Researcher: An arginine sits on a loop of our target, a helix-turn-helix transcriptional regulator, offering both a positive charge and a long stem to lean against.

The target sequence is: MVLVCTSGVISDRLRELMRQQHITQRSLASEIGLSFQLLNAKLHGRANYTSRDLVRIADFFDVSLDYLTGRSNYAKPLEVA

The starting 80-residue minibinder is: FPEYDGLDSEEIEKMPHFKKEKPLADKYFDLAFAEFVKNNPELVERAKKEGILILFLAFDDYWESNADPIFDIIDAEIAQ

Modelled complex:
């Protein structure tokens, strides 16, 4: 597998989602069960996102994990026909 | 911080470095917000008319552009 998922890609997409939906960092932290300081640390690459974090973020914004991690450019999960 | 790798949020909250970082980050966040409000009176007036959310959203953009130097200061204070 040559695709690399980094916290930088996750942070960039998370910032975009927060901007689009008018969600502050403090509000998001409360929604996904993090302190503001810990969410901010993850956004700036000082800590990594856990799978629990990513699932909660994806559920809150209604987007796919593939989108958050940079494996897809589509915000919704890929559907199997 | 490599020492945070593989830790969940509860585990990170117990780490000595994070226990020192958290109150300092709270302090500098509050100071930065107060300074932002002082420096942006026209935005504050708009917020009174349109709702406080526009002020908080603008501050988040400001904070994200300026937080890295503040974390450098925090790290230096922790290292003392």
């Amino acid at each position: 597998m040559v695709l690399v998922c980094t916290s930088g890609v996750i942070s960039d997409r998370l910032r975009e989602l927060m901007r689009q939906q008018h969600i502050t960092q403090r509000s998001l932290a409360s929604e996904i069960g993090l302190s503001f300081q810990l969410l901010n640390a993850k956004l700036h690459g000082r800590a990594n996102y856990t799978s629990r974090d990513l699932v909660r973020i994806a559920d809150f914004f209604d987007v796919s994990l593939d989108y958050l991690t940079g494996r897809s450019n589509y915000a919704k999960p890929l559907e199997v026909a | 911080f490599p020492e945070y790798d593989g830790l969940d949020s509860e585990e990170i909250e117990k780490m000595p470095h994070f226990k020192k970082e958290k109150p300092l980050a709270d302090k500098y966040f509050d100071l930065a917000f107060a300074e932002f409000v002082k420096n942006n009176p026209e935005l504050v007036e708009r917020a009174k008319k349109e709702g406080i959310l526009i002020l908080f959203l603008a501050f988040d953009d400001y904070w994200e552009s300026n937080a890295d130097p503040i974390f450098d200061i925090i790290d230096a204070e922790i290292a003392q």

Modeller: All structures and binding effects here are model predictions, with no assay behind them. The starting design has no reliable bound pose. Each variant is built on, and compared with, the best design so far, the incumbent.

Researcher: What's the verdict on binder substitutions F29->D/A67->L, in helices 2 and 4, where no contacts can yet be assigned?

Modeller: Unfavourable, with weaker predicted binding. The pose stays uncertain, so contacts offer no explanation.

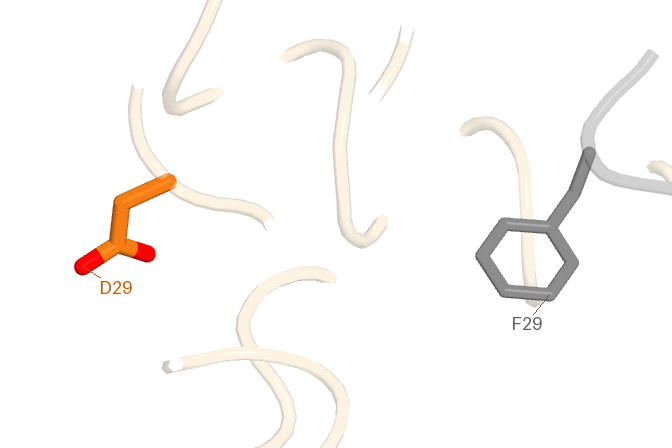
F29->D, with the old binder overlaid on the new pose, old side chain gray and new orange; target residues, otherwise blue, are too distant to appear. The close-ups each come from a single predicted structure, whose polar contacts are dashed; only those that persist from model to model count as bonds in the text.

Researcher: Choose one label for Y4->D/F71->L, in a loop and helix 4, again without known contacts: beneficial, detrimental, or neutral.

Modeller: Detrimental, by prediction. Two aromatic rings go, but with no settled pose I can't blame either loss.

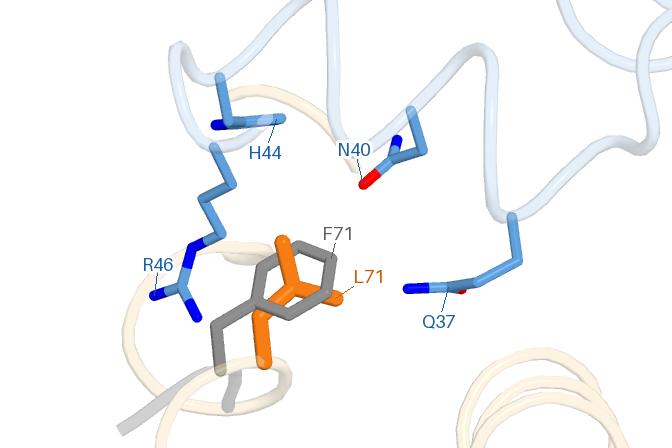
F71->L beside target Q37, N40, H44 and R46.

Researcher: Characterise the effect of F1->H/D26->H, at the N-terminus and in helix 2. Neither position has an established partner.

Modeller: Unfavourable: modelled binding suffers. There is still no dependable interface to tell us why.

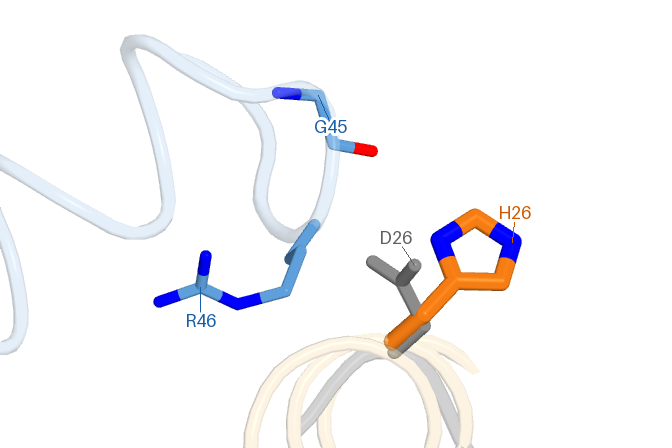
D26->H near target G45 and R46, with the old binder overlaid on the new pose.

Researcher: Would F1->M/A25->H, in those same regions and with no assigned contacts, make a stronger or weaker candidate?

Modeller: Stronger, the prediction suggests, and it becomes the incumbent. A pose emerges: binder M1 rests against target R46, and their backbones hydrogen-bond. Binder H25 lies against target F36, Q37 and N40, hydrogen-bonding to N40. A polar ring plausibly suits that mixed aromatic and amide patch, though the credit can't be divided between the substitutions.

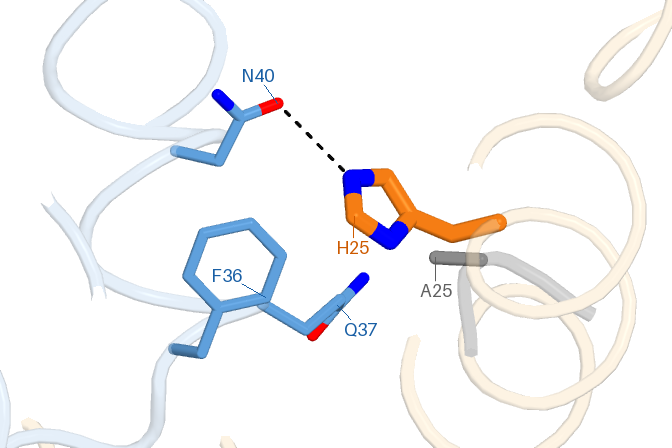
A25->H beside target F36, Q37 and N40.

Researcher: In binder helix 4, F56 grazes target T24, while D60 contacts target Q25 and hydrogen-bonds to its backbone. Your verdict on F56->Y/D60->H?

Modeller: Very unfavourable, with much weaker predicted binding. The pose becomes unreliable. Histidine may be a poor replacement for a carboxylate accepting a backbone hydrogen bond, but the tyrosine could also contribute.

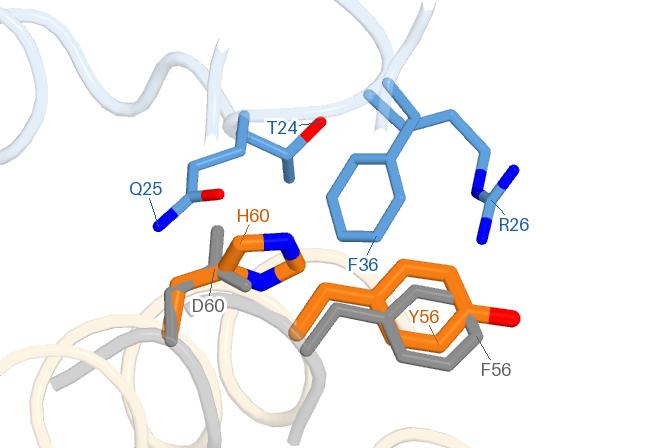
F56->Y/D60->H among target T24, Q25, R26 and F36.

Researcher: In the same helix, D61 brushes target R19, and F71 nestles against target H44 and R46. Which label fits D61->Q/F71->T?

Modeller: Detrimental in the model, and no clear pose remains. Removing a negative charge near arginine could hurt, as could shrinking the ring to threonine.

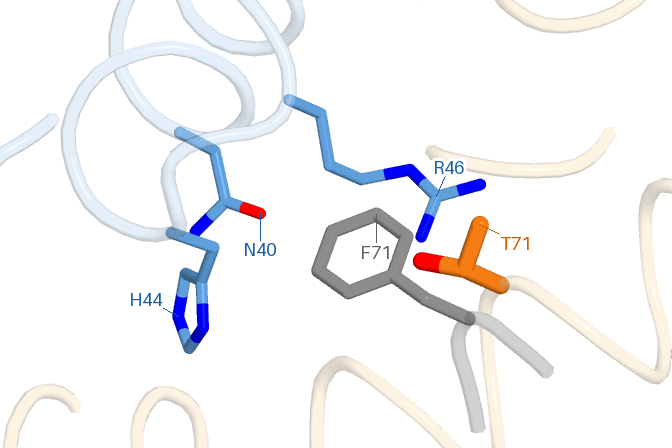
F71->T beside target N40, H44 and R46.

Researcher: Characterise I12->F/F71->E. I12, in binder helix 1, touches target L38, and F71 has its H44 and R46 contacts.

Modeller: Strongly unfavourable: predicted binding suffers badly, and the placement turns uncertain. Glutamate might seem to suit an arginine, but it lacks a flat packing face. Phenylalanine could also crowd target L38.

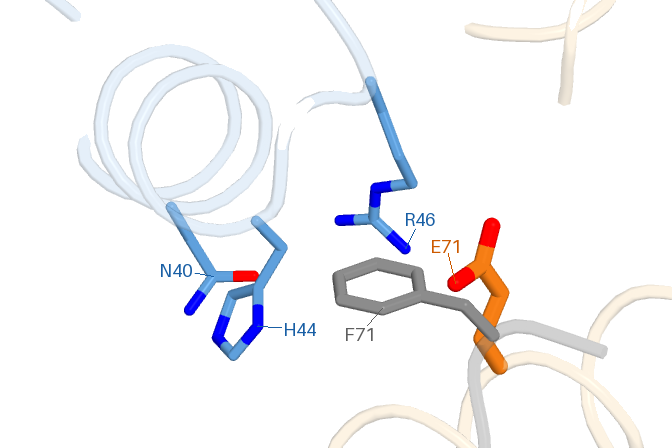
F71->E beside target N40, H44 and R46.

Researcher: K22, in binder helix 2, only skims target Q37. Is K22->A a stronger or weaker candidate?

Modeller: Much stronger, by prediction, and the new incumbent. A22 sits snugly against Q37. Elsewhere, binder S9 gains a hydrogen bond to target K42, and binder E13 now touches target L38. Removing a long, positive side chain probably lets the binder settle closer to this arginine-rich surface.

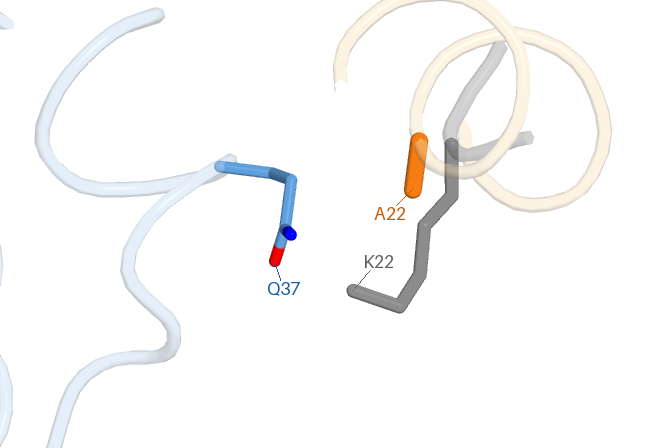
K22->A beside target Q37.

Researcher: Besides touching L38, E13 in binder helix 1 hydrogen-bonds to target S35. F71 still meets target H44 and R46. What's the verdict on E13->S/F71->G?

Modeller: Very unfavourable, with far weaker computed binding and no trustworthy pose. Serine may not reach S35, while glycine removes the ring and tends to destabilise helices. Either could be responsible.

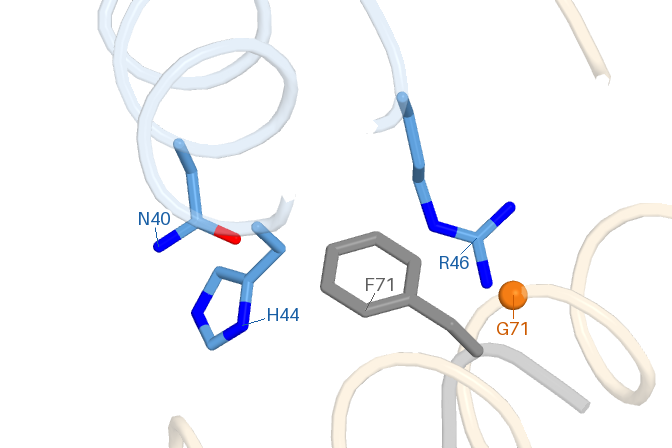
F71->G beside target N40, H44 and R46.

Researcher: Choose a label for D26->A/L53->F. Binder D26 touches and hydrogen-bonds to target Q37; L53, in helix 4, lightly contacts target H22 and T24.

Modeller: Detrimental, as modelled. A26 loses the hydrogen bond and only grazes Q37, while F53 finds no lasting partner. Both positions give up contact, which may explain the decline.

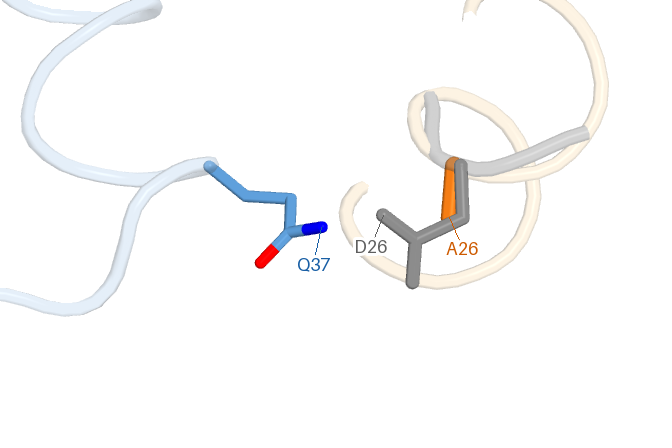
D26->A beside target Q37.

Researcher: Characterise S9->M, in binder helix 1, where the serine hydrogen-bonds to target K42.

Modeller: Strongly unfavourable: expected binding falls sharply, and the pose is no longer secure. This substitution comes alone, so the effect is its own. Methionine lacks the hydroxyl and is probably too bulky for this spot.

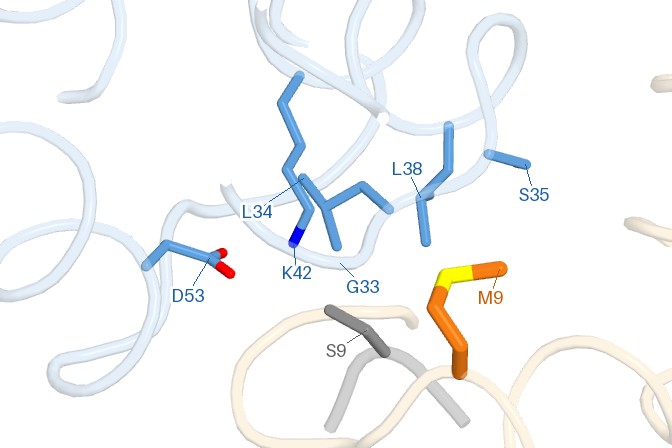
S9->M overlaid on the earlier pose, near target L34, S35, L38, K42 and D53.

Researcher: The binder's loop residue Y4 brushes target R46, and D60 still holds the backbone of target Q25. Is Y4->F/D60->K stronger or weaker?

Modeller: Much weaker, it seems from the model, with no convincing pose. Lysine can't accept that hydrogen bond, and it brings positive charge towards a basic surface. Both replacements of D60 fit a need for aspartate, though neither comes alone.

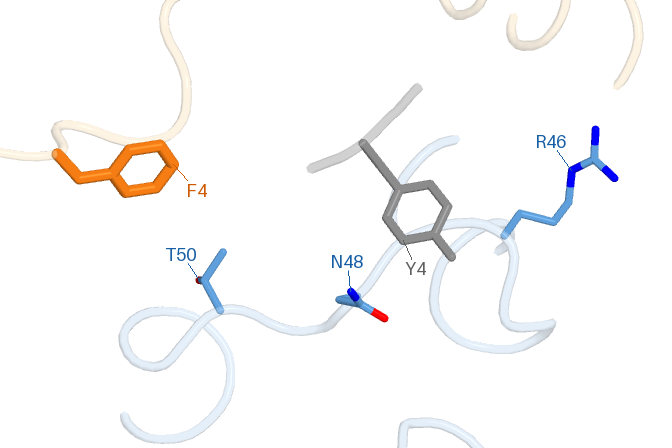
Y4->F overlaid on the earlier pose, near target R46, N48 and T50.

Researcher: Binder A22 and D26 both touch target Q37, D26 with a hydrogen bond. Your verdict on A22->N/D26->N?

Modeller: Very unfavourable, with much weaker predicted binding and an unresolved pose. Asparagine may crowd position 22, as lysine perhaps does, although the lost charge at 26 could also matter.

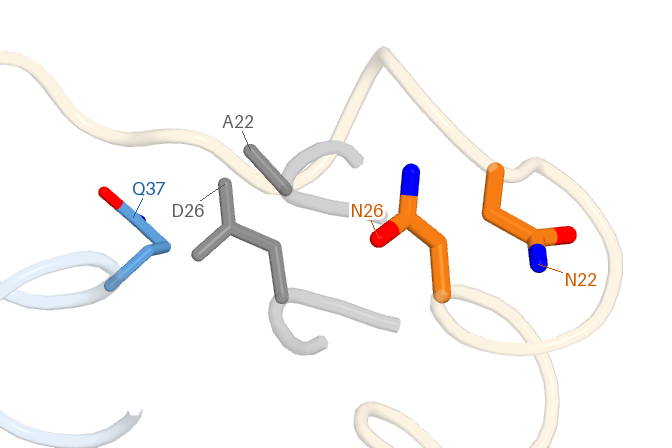
A22->N/D26->N overlaid on the earlier pose, beside target Q37.

Researcher: Which label goes to F71->L alone, replacing the binder's ring against target H44 and R46?

Modeller: Detrimental, by a large predicted margin. Leucine still touches both residues, so the list of partners doesn't explain it. I infer that a flat aromatic face suits histidine and arginine better than a branched hydrocarbon does. That also fits the threonine, glutamate and glycine variants.

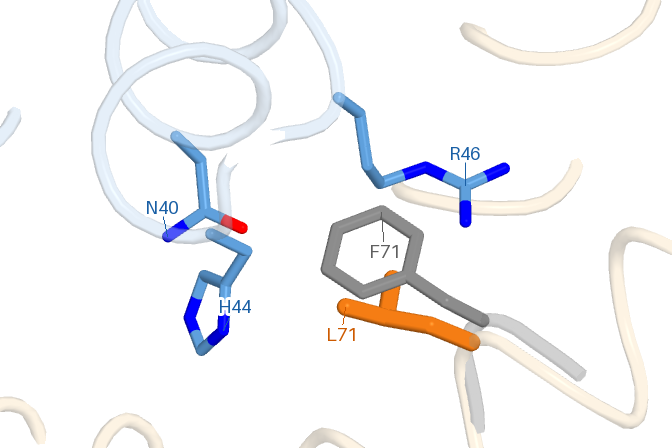
F71->L beside target N40, H44 and R46.

Researcher: Characterise H17->R/F29->W, both in binder helix 2. H17 makes slight contact with target R46, and F29 lies against target F36.

Modeller: Favourable: computed binding improves, and this becomes the incumbent. W29 keeps the F36 contact, perhaps covering more of it. Yet R17 puts a like charge near R46, and binder D68 loses its hydrogen bond to target H44. The contacts don't readily explain the gain, and neither substitution can claim it alone.

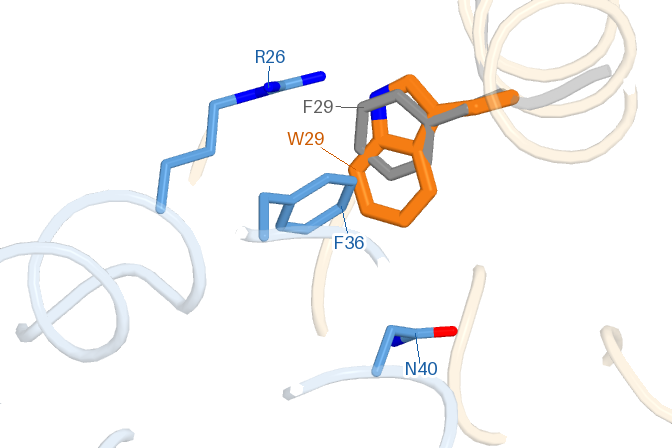
F29->W among target R26, F36 and N40.

Researcher: P23, in binder helix 2, has no persistent target contact, while W63, in helix 4, hydrogen-bonds to target N40. Is P23->K/W63->M stronger or weaker?

Modeller: Stronger, it appears from the prediction, so both carry forward. K23 also lacks a steady partner, and M63 just grazes target H44. Elsewhere, binder S9 gains a hydrogen bond to target D53, binder E10 forms a salt bridge with target R52, and binder W29 reaches target N40. Binder D26 loses its hold on target Q37, and binder E64 its hydrogen bond to target Q25. Removing a helical proline or a bulky tryptophan may let the helices resettle.

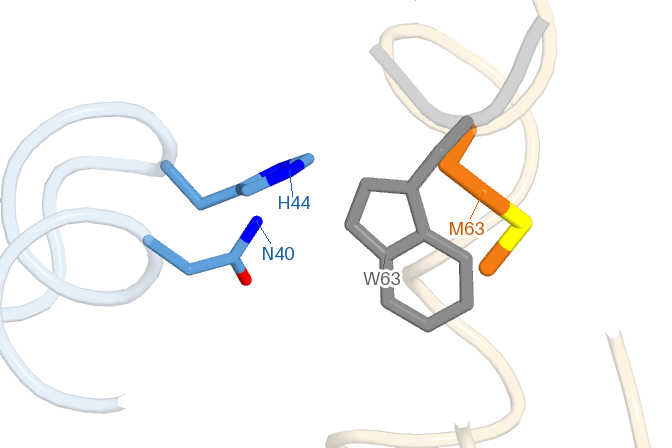
W63->M beside target N40 and H44.

Researcher: Which design comes out best overall?

Modeller: That one, carrying F1->M/H17->R/K22->A/P23->K/A25->H/F29->W/W63->M. It has a well-defined modelled interface and is predicted to bind far better than the start.

Its sequence is: MPEYDGLDSEEIEKMPRFKKEAKLHDKYWDLAFAEFVKNNPELVERAKKEGILILFLAFDDYMESNADPIFDIIDAEIAQ

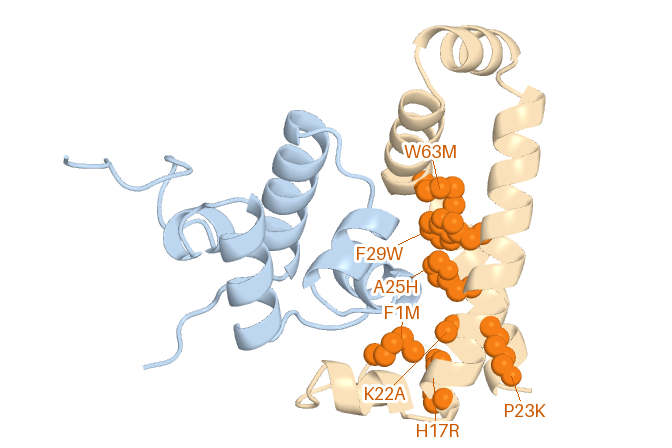
The final complex, with the target pale blue, the binder pale orange and side chains that differ from the start as orange spheres.

Researcher: What does this target want from a binder?

Modeller: Where single substitutions isolate the effect, the predictions favour an aromatic ring at binder 71 against target H44 and R46, a small side chain at 22 against target Q37, and a small hydroxyl-bearing one at 9 beside target K42 and D53.

The rest relies on combined substitutions or the final pose. Binder H25 and W29 set rings against target F36 and N40, binder I12 and F18 cover target L38, and binder L57 lies along target H22 to T24. Acidic side chains meet the target's arginines: E10 with R52, E21 and D75 with R46, D61 with R19, and E64 with R15 and R19. Binder E13, D60 and M1 hydrogen-bond to target S35, Q25 and R46 respectively.

The predictions argue against bulk at binder 9 or 22, against losing the ring at 71 even to another hydrophobic residue, and, less certainly, against replacing the aspartate at 60.